The target was a bacterial protein annotated as containing an Activator of Hsp90 ATPase homologue 1/2-like C-terminal domain.

Target sequence: MVKNDFNSSISAKISASEAIKKISKIPEWWGITFAGNSEKQDDKFTVNMGGDSFFNFTVEELIPDKRVVWLVTDCNMPWYSDKKEWAKTKLIFDLNENNGMTELNFTHEGLTPNVECYNDCAPGWTHWIKTSLFSYFTTGKGIFRPPTK

The starting design, a helical minibinder of 65 residues: NRIKTYRRGFGAYFMPYYAALKEELKRRGLKLTDQEIRKYAKKLLKEDPEAFDRLMEYVMDKADQ

Predicted complex (target, then binder):
Amino acid sequence: MVKNDFNSSISAKISASEAIKKISKIPEWWGITFAGNSEKQDDKFTVNMGGDSFFNFTVEELIPDKRVVWLVTDCNMPWYSDKKEWAKTKLIFDLNENNGMTELNFTHEGLTPNVECYNDCAPGWTHWIKTSLFSYFTTGKGIFRPPTK
Amino acid sequence: NRIKTYRRGFGAYFMPYYAALKEELKRRGLKLTDQEIRKYAKKLLKEDPEAFDRLMEYVMDKADQ
């Protein structure tokens, strides 16, 4: 069976080394509130969405220029019945640098069409990856709300 | 050009601005649970997407202050 984990990809004129640095600067492209450390294997951080919401992460894997994996160790999404739906899922950033371009393939392992948040979370990830992180890679600024024009 | 981007990004914009949305709905006299707020927002998006867009733009402008 083909796994249906959420996947989204971008390509940008940036080195893989610089792309990994930018991915770790989480407040620049994702999340309103960030606390902790996200640069080294076994680092732990939290993203807080306001109120009682949060996502806790561990940097489970870091391969220079190639790969970063963030394990979701706990979460609370109070607006869903499965408030801990992201727990034990993984955010996977795979990079392939070719001809002055780096392709980033983002996978949310465990986020599949049959889970409660998919129809909200998949379009959300599409924005954060294809629009915000892409803009951060290419212009130095993320995008936290939809373009107005 | 009409602004329709909020509809495509419900999860991206709802979650980061949830606390601000909750406060605004409370100010408007709606005392909803967290799950009811999500239902309210999704129903508004489906039934009156322009009203949803105006609400979210207002909430985001207030939160960015």
């Amino acid at each position: 069976m083909v796994k249906n984990d959420f996947n989204s990809s971008i390509s940008a004129k940036i080195s893989a080394s610089e792309a990994i640095k930018k991915i770790s600067k989480i407040p620049e492209w994702w999340g309103i509130t960030f606390a902790g450390n996200s640069e080294k294997q076994d680092d732990k951080f939290t993203v807080n969405m306001g109120g009682d919401s949060f996502f806790n992460f561990t940097v489970e894997e870091l391969i220079p220029d190639k790969r970063v994996v963030w394990l979701v160790t706990d979460c609370n999404m109070p607006w869903y019945s499965d408030k801990k739906e992201w727990a034990k899922t993984k955010l996977i950033f795979d990079l392939n640098e070719n001809n002055g371009m780096t392709e980033l393939n983002f996978t949310h392992e465990g986020l599949t069409p049959n889970v409660e948040c998919y129809n909200d979370c998949a379009p959300g990830w599409t924005h954060w990856i294809k629009t915000s992180l892409f803009s951060y890679f290419t212009t130095g600024k993320g995008i936290f709300r939809p373009p107005t024009k | 050009n009409r602004i329709k981007t909020y509809r495509r990004g419900f999860g991206a914009y709802f979650m980061p601005y949830y606390a601000a949305l909750k406060e605004e709905l409370k100010r408007r006299g709606l005392k909803l649970t967290d799950q009811e707020i999500r239902k309210y927002a999704k129903k508004l998006l489906k039934e009156d997407p322009e009203a949803f867009d105006r609400l979210m733009e207002y909430v985001m402008d207030k939160a960015d202050q």

The site spanned a target loop carrying P78, W79 and Y80, a helical stretch from D120 to W128, a nonpolar patch around I32 and M49, and a tail that included F144, R145 and P146. The binder's first helix lay across this surface, its second met the W79 loop and D120, and its third reached the tail.

Nothing was measured in a lab: all structures and changes in binding were predictions. Each variant was made from the best design so far, the incumbent, and compared with it. Mutated positions always refer to the binder.

## Variant 1: position 13

The first mutation was Y to K at position 13. The tyrosine lay against target H127, F144, R145 and P146, and hydrogen-bonded to H127. Computed binding went down sharply, and the binder could not be placed reliably. Lysine probably lacked the broad face needed to cover this surface, and its charge may have been unwelcome beside target R145.

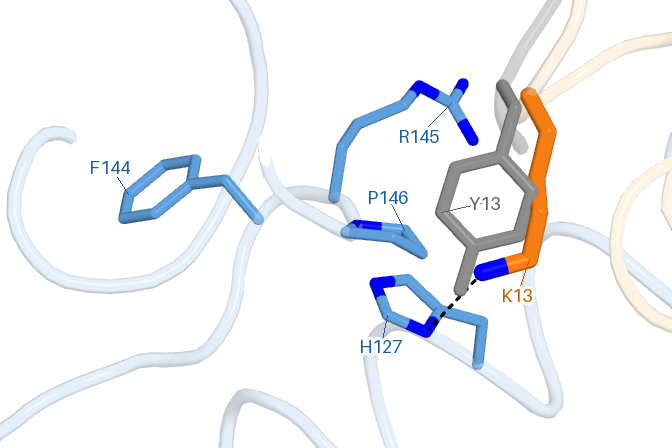
Y to K at position 13 near target H127, F144, R145 and P146, with the old side chain gray, the new one orange and target residues blue. Only one of the repeated predictions is pictured each time, with dashes for its possible hydrogen bonds; the discussion ignores those that don't recur across predictions.

## Variant 2: position 10

F to R at position 10 replaced a first-helix ring that rested on target D120. Computed binding went down. Although arginine can pair with aspartate, no dependable pose emerged to show such a pairing or explain the loss.

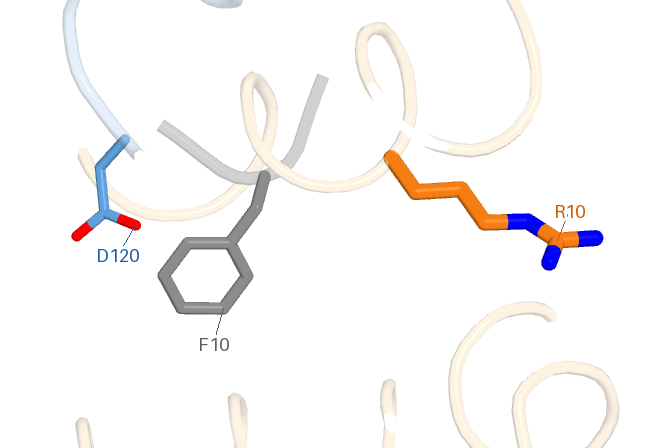
F to R at position 10 beside target D120, with the variant laid onto the earlier design's pose.

## Variant 3: positions 8 and 38

This variant combined R to W at position 8 with R to K at position 38. Binder R8 only grazed target P123, while R38 leaned on target W79 and Y80 and formed a salt bridge with D120. Computed binding held about level, and neither mutation was kept.

The tryptophan remained at the fringe. The lysine still lay on both aromatic rings but paired with target E116 instead, and some first-helix packing disappeared. One long, positive side chain seemed able to stand in for another here.

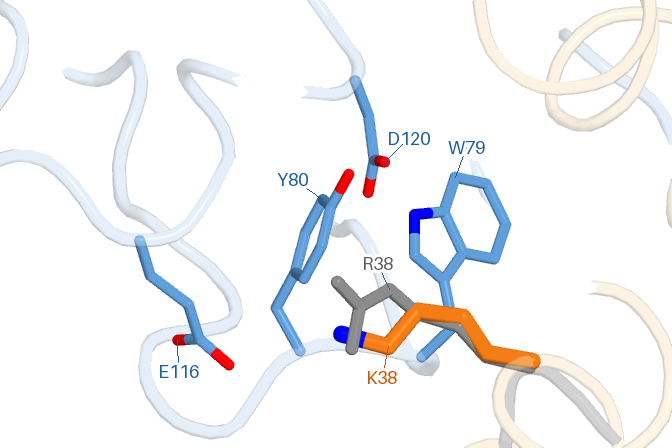
R to K at position 38 with target W79, Y80, E116 and D120.

## Variant 4: position 18

Y to L at position 18 changed a first-helix residue that touched target W79. There was little change in computed binding, so the tyrosine stayed. Leucine reached the same tryptophan, which gained contact with binder D34 and R38 while losing it with F14. Position 18 apparently did not require a ring.

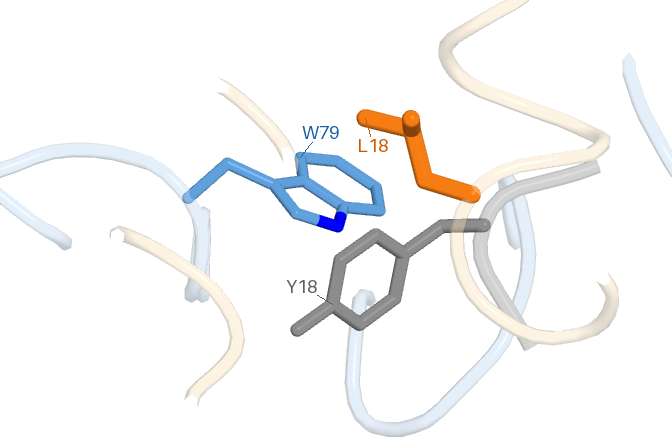
Y to L at position 18 next to target W79.

## Variant 5: positions 13 and 35

Y to Q at position 13 came with Q to F at position 35. The tyrosine spanned target H127 and the tail, and the original glutamine touched target W79 and hydrogen-bonded to the backbone of Y80. Together the mutations sent computed binding down and left the pose uncertain. Losing either the ring or the backbone bond could have been responsible.

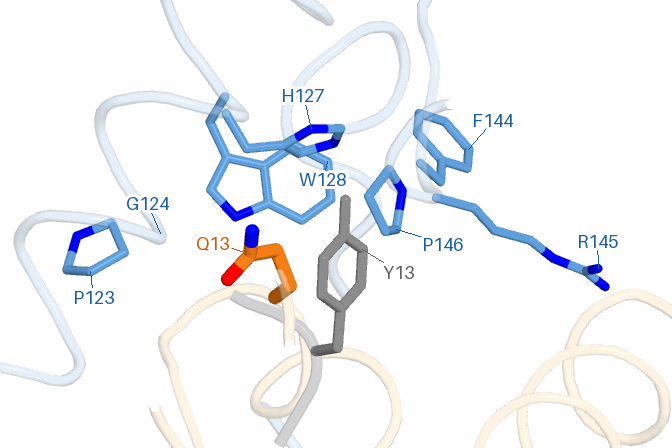
Y to Q at position 13 among target residues including H127, F144, R145 and P146.

## Variant 6: position 9

Next came G to Y at position 9, where the first-helix glycine had no lasting contact with the target. Computed binding went up by a wide margin, and this variant became the incumbent.

The new ring settled on target P123, T126 and H127. It probably helped by covering unused surface, and replacing a flexible glycine may also have steadied the helix. The gain came despite some lost contacts, including the hydrogen bond from binder Y13 to target H127.

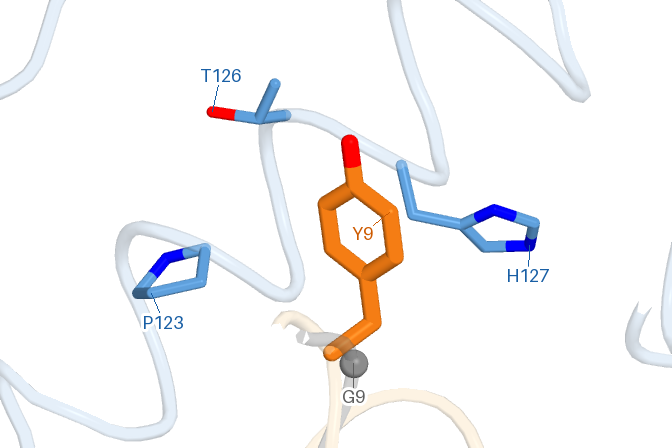
G to Y at position 9 with target P123, T126 and H127.

## Variant 7: position 61

In the third helix, D to I at position 61 replaced an aspartate that formed a salt bridge with target R145. The result was a drop in computed binding. Isoleucine found no stable partner, suggesting that the charge pair had been useful.

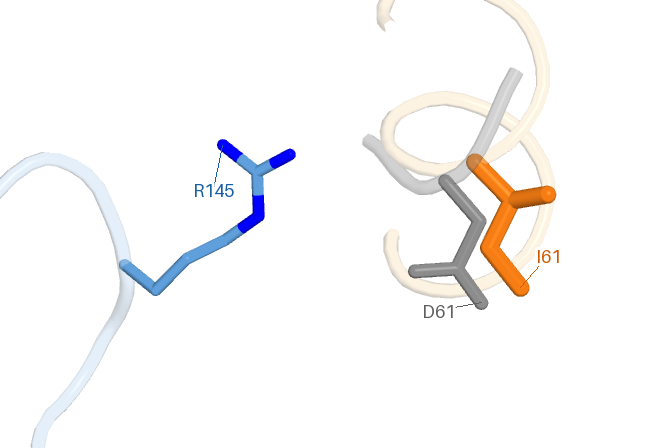
D to I at position 61 near target R145.

## Variant 8: position 34

D to L at position 34 altered a second-helix residue that sat against target P78. Computed binding went far down, with no trustworthy pose. Leucine might seem a natural neighbor for proline, and the contacts did not explain the loss.

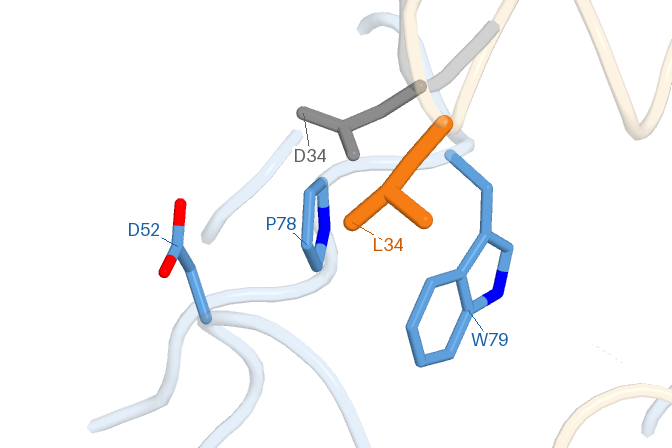
D to L at position 34 with target D52, P78 and W79.

## Variant 9: position 16

The mutation P to E at position 16 exchanged a proline nestled against target I32, M49 and W128. This took computed binding down. Glutamate only brushed target G31, M49 and W128, and binder Y9 slipped off target P123 and T126. A charged group was probably a poor match for this greasy patch, where it would have to shed water with little in return.

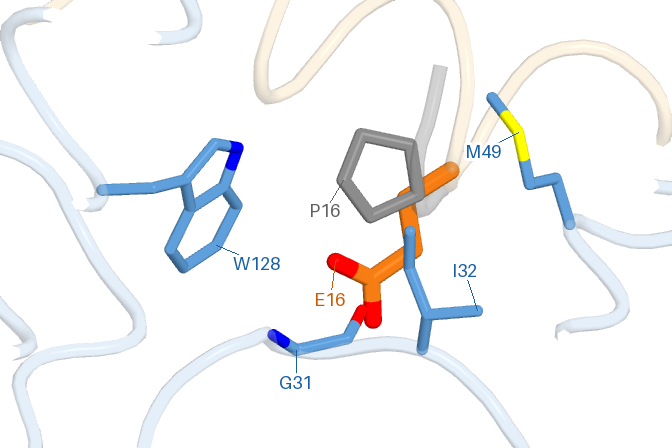
P to E at position 16 among target G31, I32, M49 and W128.

## Variant 10: positions 12 and 18

A to P at position 12 was paired with Y to H at position 18. The alanine sat against target H127 and W128, and the tyrosine against W79. Computed binding fell steeply, and the binder had no well-defined placement. Proline may have distorted the first helix, but its effect could not be separated from the histidine's.

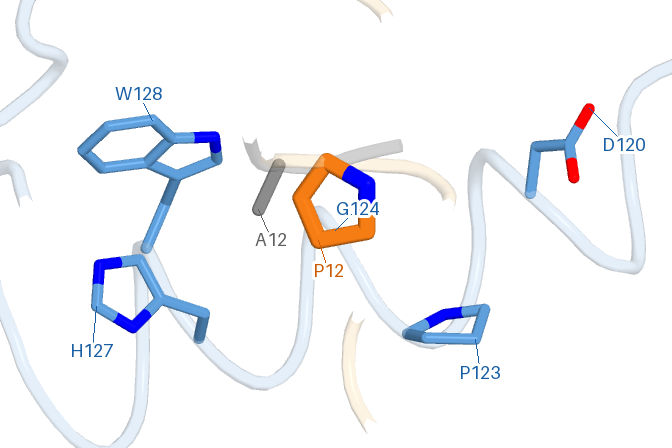
A to P at position 12 near target D120, P123, G124, H127 and W128.

## Variant 11: positions 19 and 38

Here A to K at position 19 accompanied R to V at position 38. The alanine touched target G50, while the arginine engaged target W79, Y80 and D120. A large fall in computed binding followed.

Lysine still met target G50, but valine retained only W79. The short side chain plausibly could not span the loop and the aspartate, though crowding by the lysine may also have contributed.

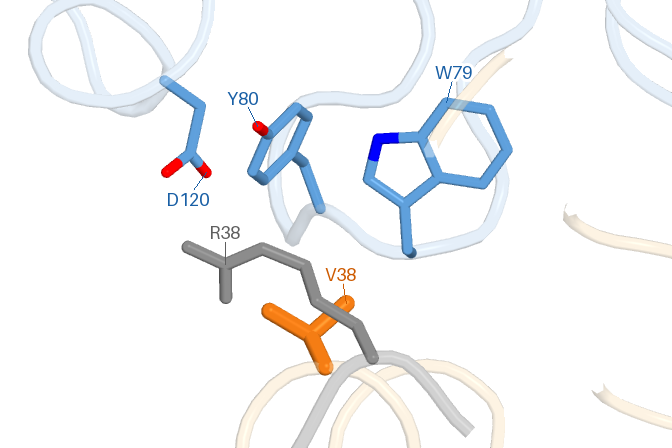
R to V at position 38 with target W79, Y80 and D120.

## Variant 12: position 14

F to T at position 14 swapped out a ring that lay against target W79. Computed binding went down heavily. Threonine made no persistent target contact, and binder M15 lost touch with target Y80. The small, polar side chain probably left the aromatic loop poorly covered.

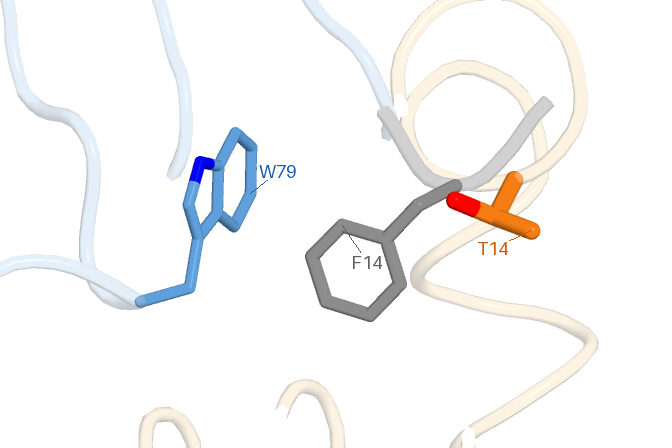
F to T at position 14 beside target W79.

## Variant 13: positions 12 and 17

This variant carried A to I at position 12 and Y to W at position 17. The alanine contacted target H127 and W128, and the tyrosine target I32. With both changed, computed binding dropped substantially.

Isoleucine kept target H127 but lost W128, while the new tryptophan met F144 instead of I32. Extra bulk at position 12 may have pushed the binder off the target's helix, although either mutation could have done the damage.

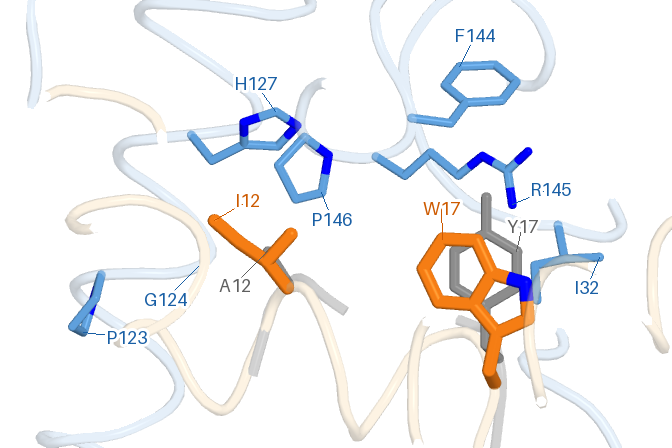
A to I at position 12 and Y to W at position 17, with target residues including I32, H127 and F144.

## Variant 14: positions 6 and 12

Y to N at position 6 was tried alongside A to G at position 12. The tyrosine rested on target P146, and the alanine on H127 and W128. Computed binding went down a long way.

The pose shifted. Asparagine still touched target P146, but glycine merely skimmed D120, and binder T5 came away from the tail. Alanine's methyl group may have helped seat the helix, though the missing tyrosine ring could also have mattered.

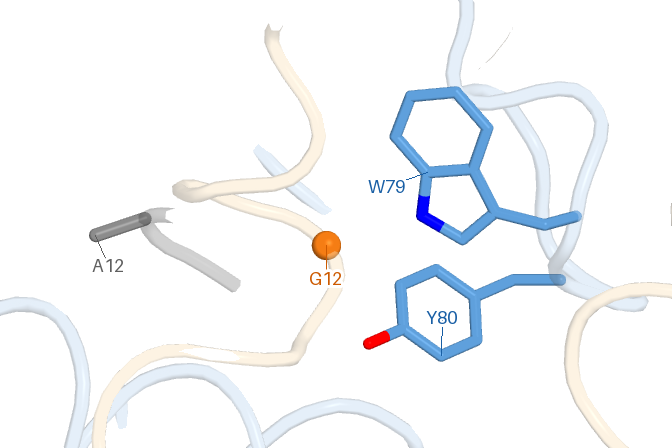
A to G at position 12 with target W79 and Y80, the old binder laid onto the new pose.

## Variant 15: position 38

R to Y at position 38 replaced the arginine that lay along target W79 and Y80 and paired with D120. Computed binding went up, and Y38 joined Y9 in the new incumbent.

Tyrosine pressed against those same target residues and hydrogen-bonded to D120, while binder Q35 gained a hydrogen bond to the backbone of target Y80. A ring with a polar tip seemed to suit both the aromatic loop and the acid, without needing a positive charge.

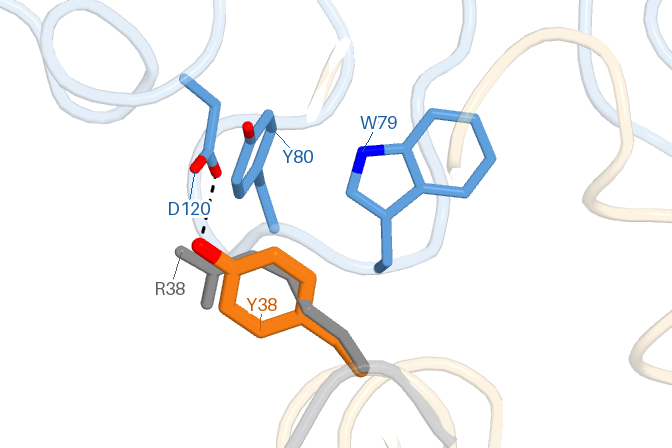
R to Y at position 38 among target W79, Y80 and D120.

## Variant 16: positions 16 and 64

P to I at position 16 arrived with D to E at position 64. In the incumbent, the proline touched target I32 and W128, and the aspartate formed a salt bridge with R145. The pair moved computed binding up, and both mutations were carried forward.

Isoleucine extended the packing to target M49 and F144, glutamate preserved the salt bridge, and binder Y17 gained a hydrogen bond to the backbone of target F144. Fuller nonpolar packing or a more regular helix could explain the gain, but neither mutation was tested alone.

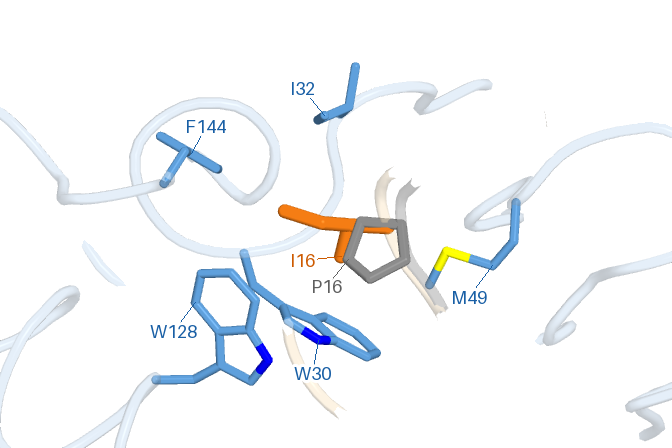
P to I at position 16 with target W30, I32, M49, W128 and F144.

## Variant 17: position 14

F to I at position 14 again replaced the phenylalanine resting on target W79. Computed binding went sharply down. Like threonine, isoleucine held no steady contact, and binder Q35 and Y38 lost interactions with target Y80. Being nonpolar was apparently not enough: the ring's reach or shape may have supported the packing around this loop.

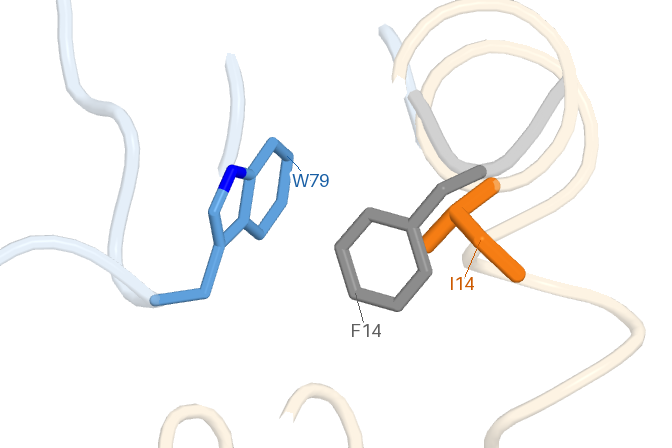
F to I at position 14 next to target W79.

## Variant 18: position 16

I to V at position 16 shortened the side chain touching target I32, M49, W128 and F144. Computed binding was essentially unchanged, and the incumbent kept its isoleucine. Valine gave up only target F144, which binder Y17 now leaned on. The patch seemed to accept either branched, nonpolar residue.

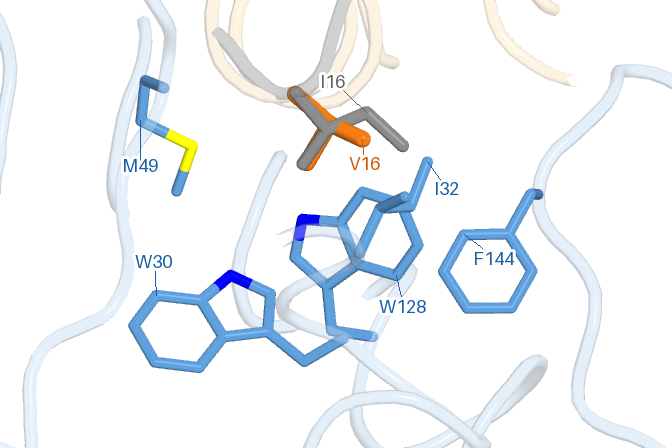
I to V at position 16 among target W30, I32, M49, W128 and F144.

## Variant 19: positions 9 and 38

Y to L at position 9 was combined with Y to K at position 38. Binder Y9 covered target P123 and H127, while Y38 met target W79, Y80 and D120. Computed binding ended up far below the incumbent's.

Leucine kept the same partners. Lysine touched target W79 and formed a salt bridge with D120 but lost Y80, and binder Q35 lost its backbone hydrogen bond there. A looser hold on the loop was one plausible cause, and the smaller side chain at position 9 another.

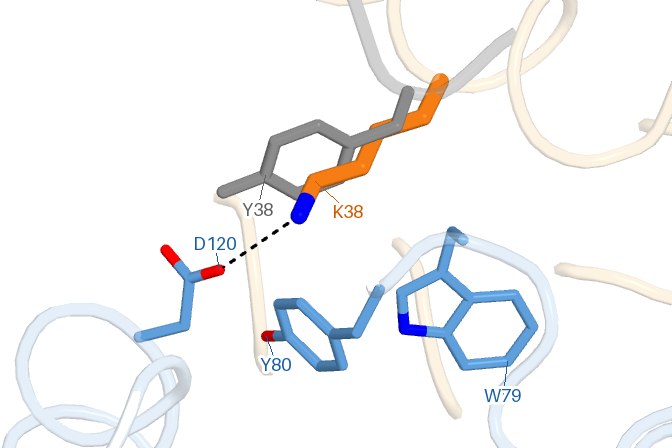
Y to K at position 38 with target W79, Y80 and D120.

## What this target wanted

The best design was variant 16, with computed binding far above that of the start. It carried G to Y at position 9, P to I at position 16, R to Y at position 38 and D to E at position 64, and its interface was predicted with confidence.

Final sequence: NRIKTYRRYFGAYFMIYYAALKEELKRRGLKLTDQEIYKYAKKLLKEDPEAFDRLMEYVMDKAEQ

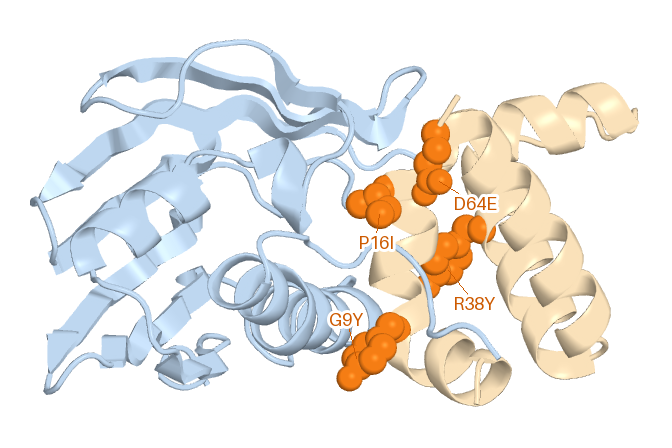
The whole final complex, with the target pale blue, the binder pale orange and side chains that differ from the start as orange spheres.

The predictions favored aromatic side chains across the site: binder Y9 on target P123 and H127, binder Y13 along the tail, and binder F14 and Y38 at the W79 loop, with Y38 also hydrogen-bonding to target D120. Position 16 did best with isoleucine or valine against the nonpolar patch, both seen only alongside binder E64. Acidic residues at positions 61 and 64 paired with target R145, while position 18 accepted either tyrosine or leucine.

The predictions argued against lysine at position 13, arginine at 10, threonine or isoleucine at 14, glutamate at 16, and nonpolar replacements for the aspartates at 34 and 61. They also favored leaving alanine at position 12, close against the target's helix, though every change there came with a second mutation.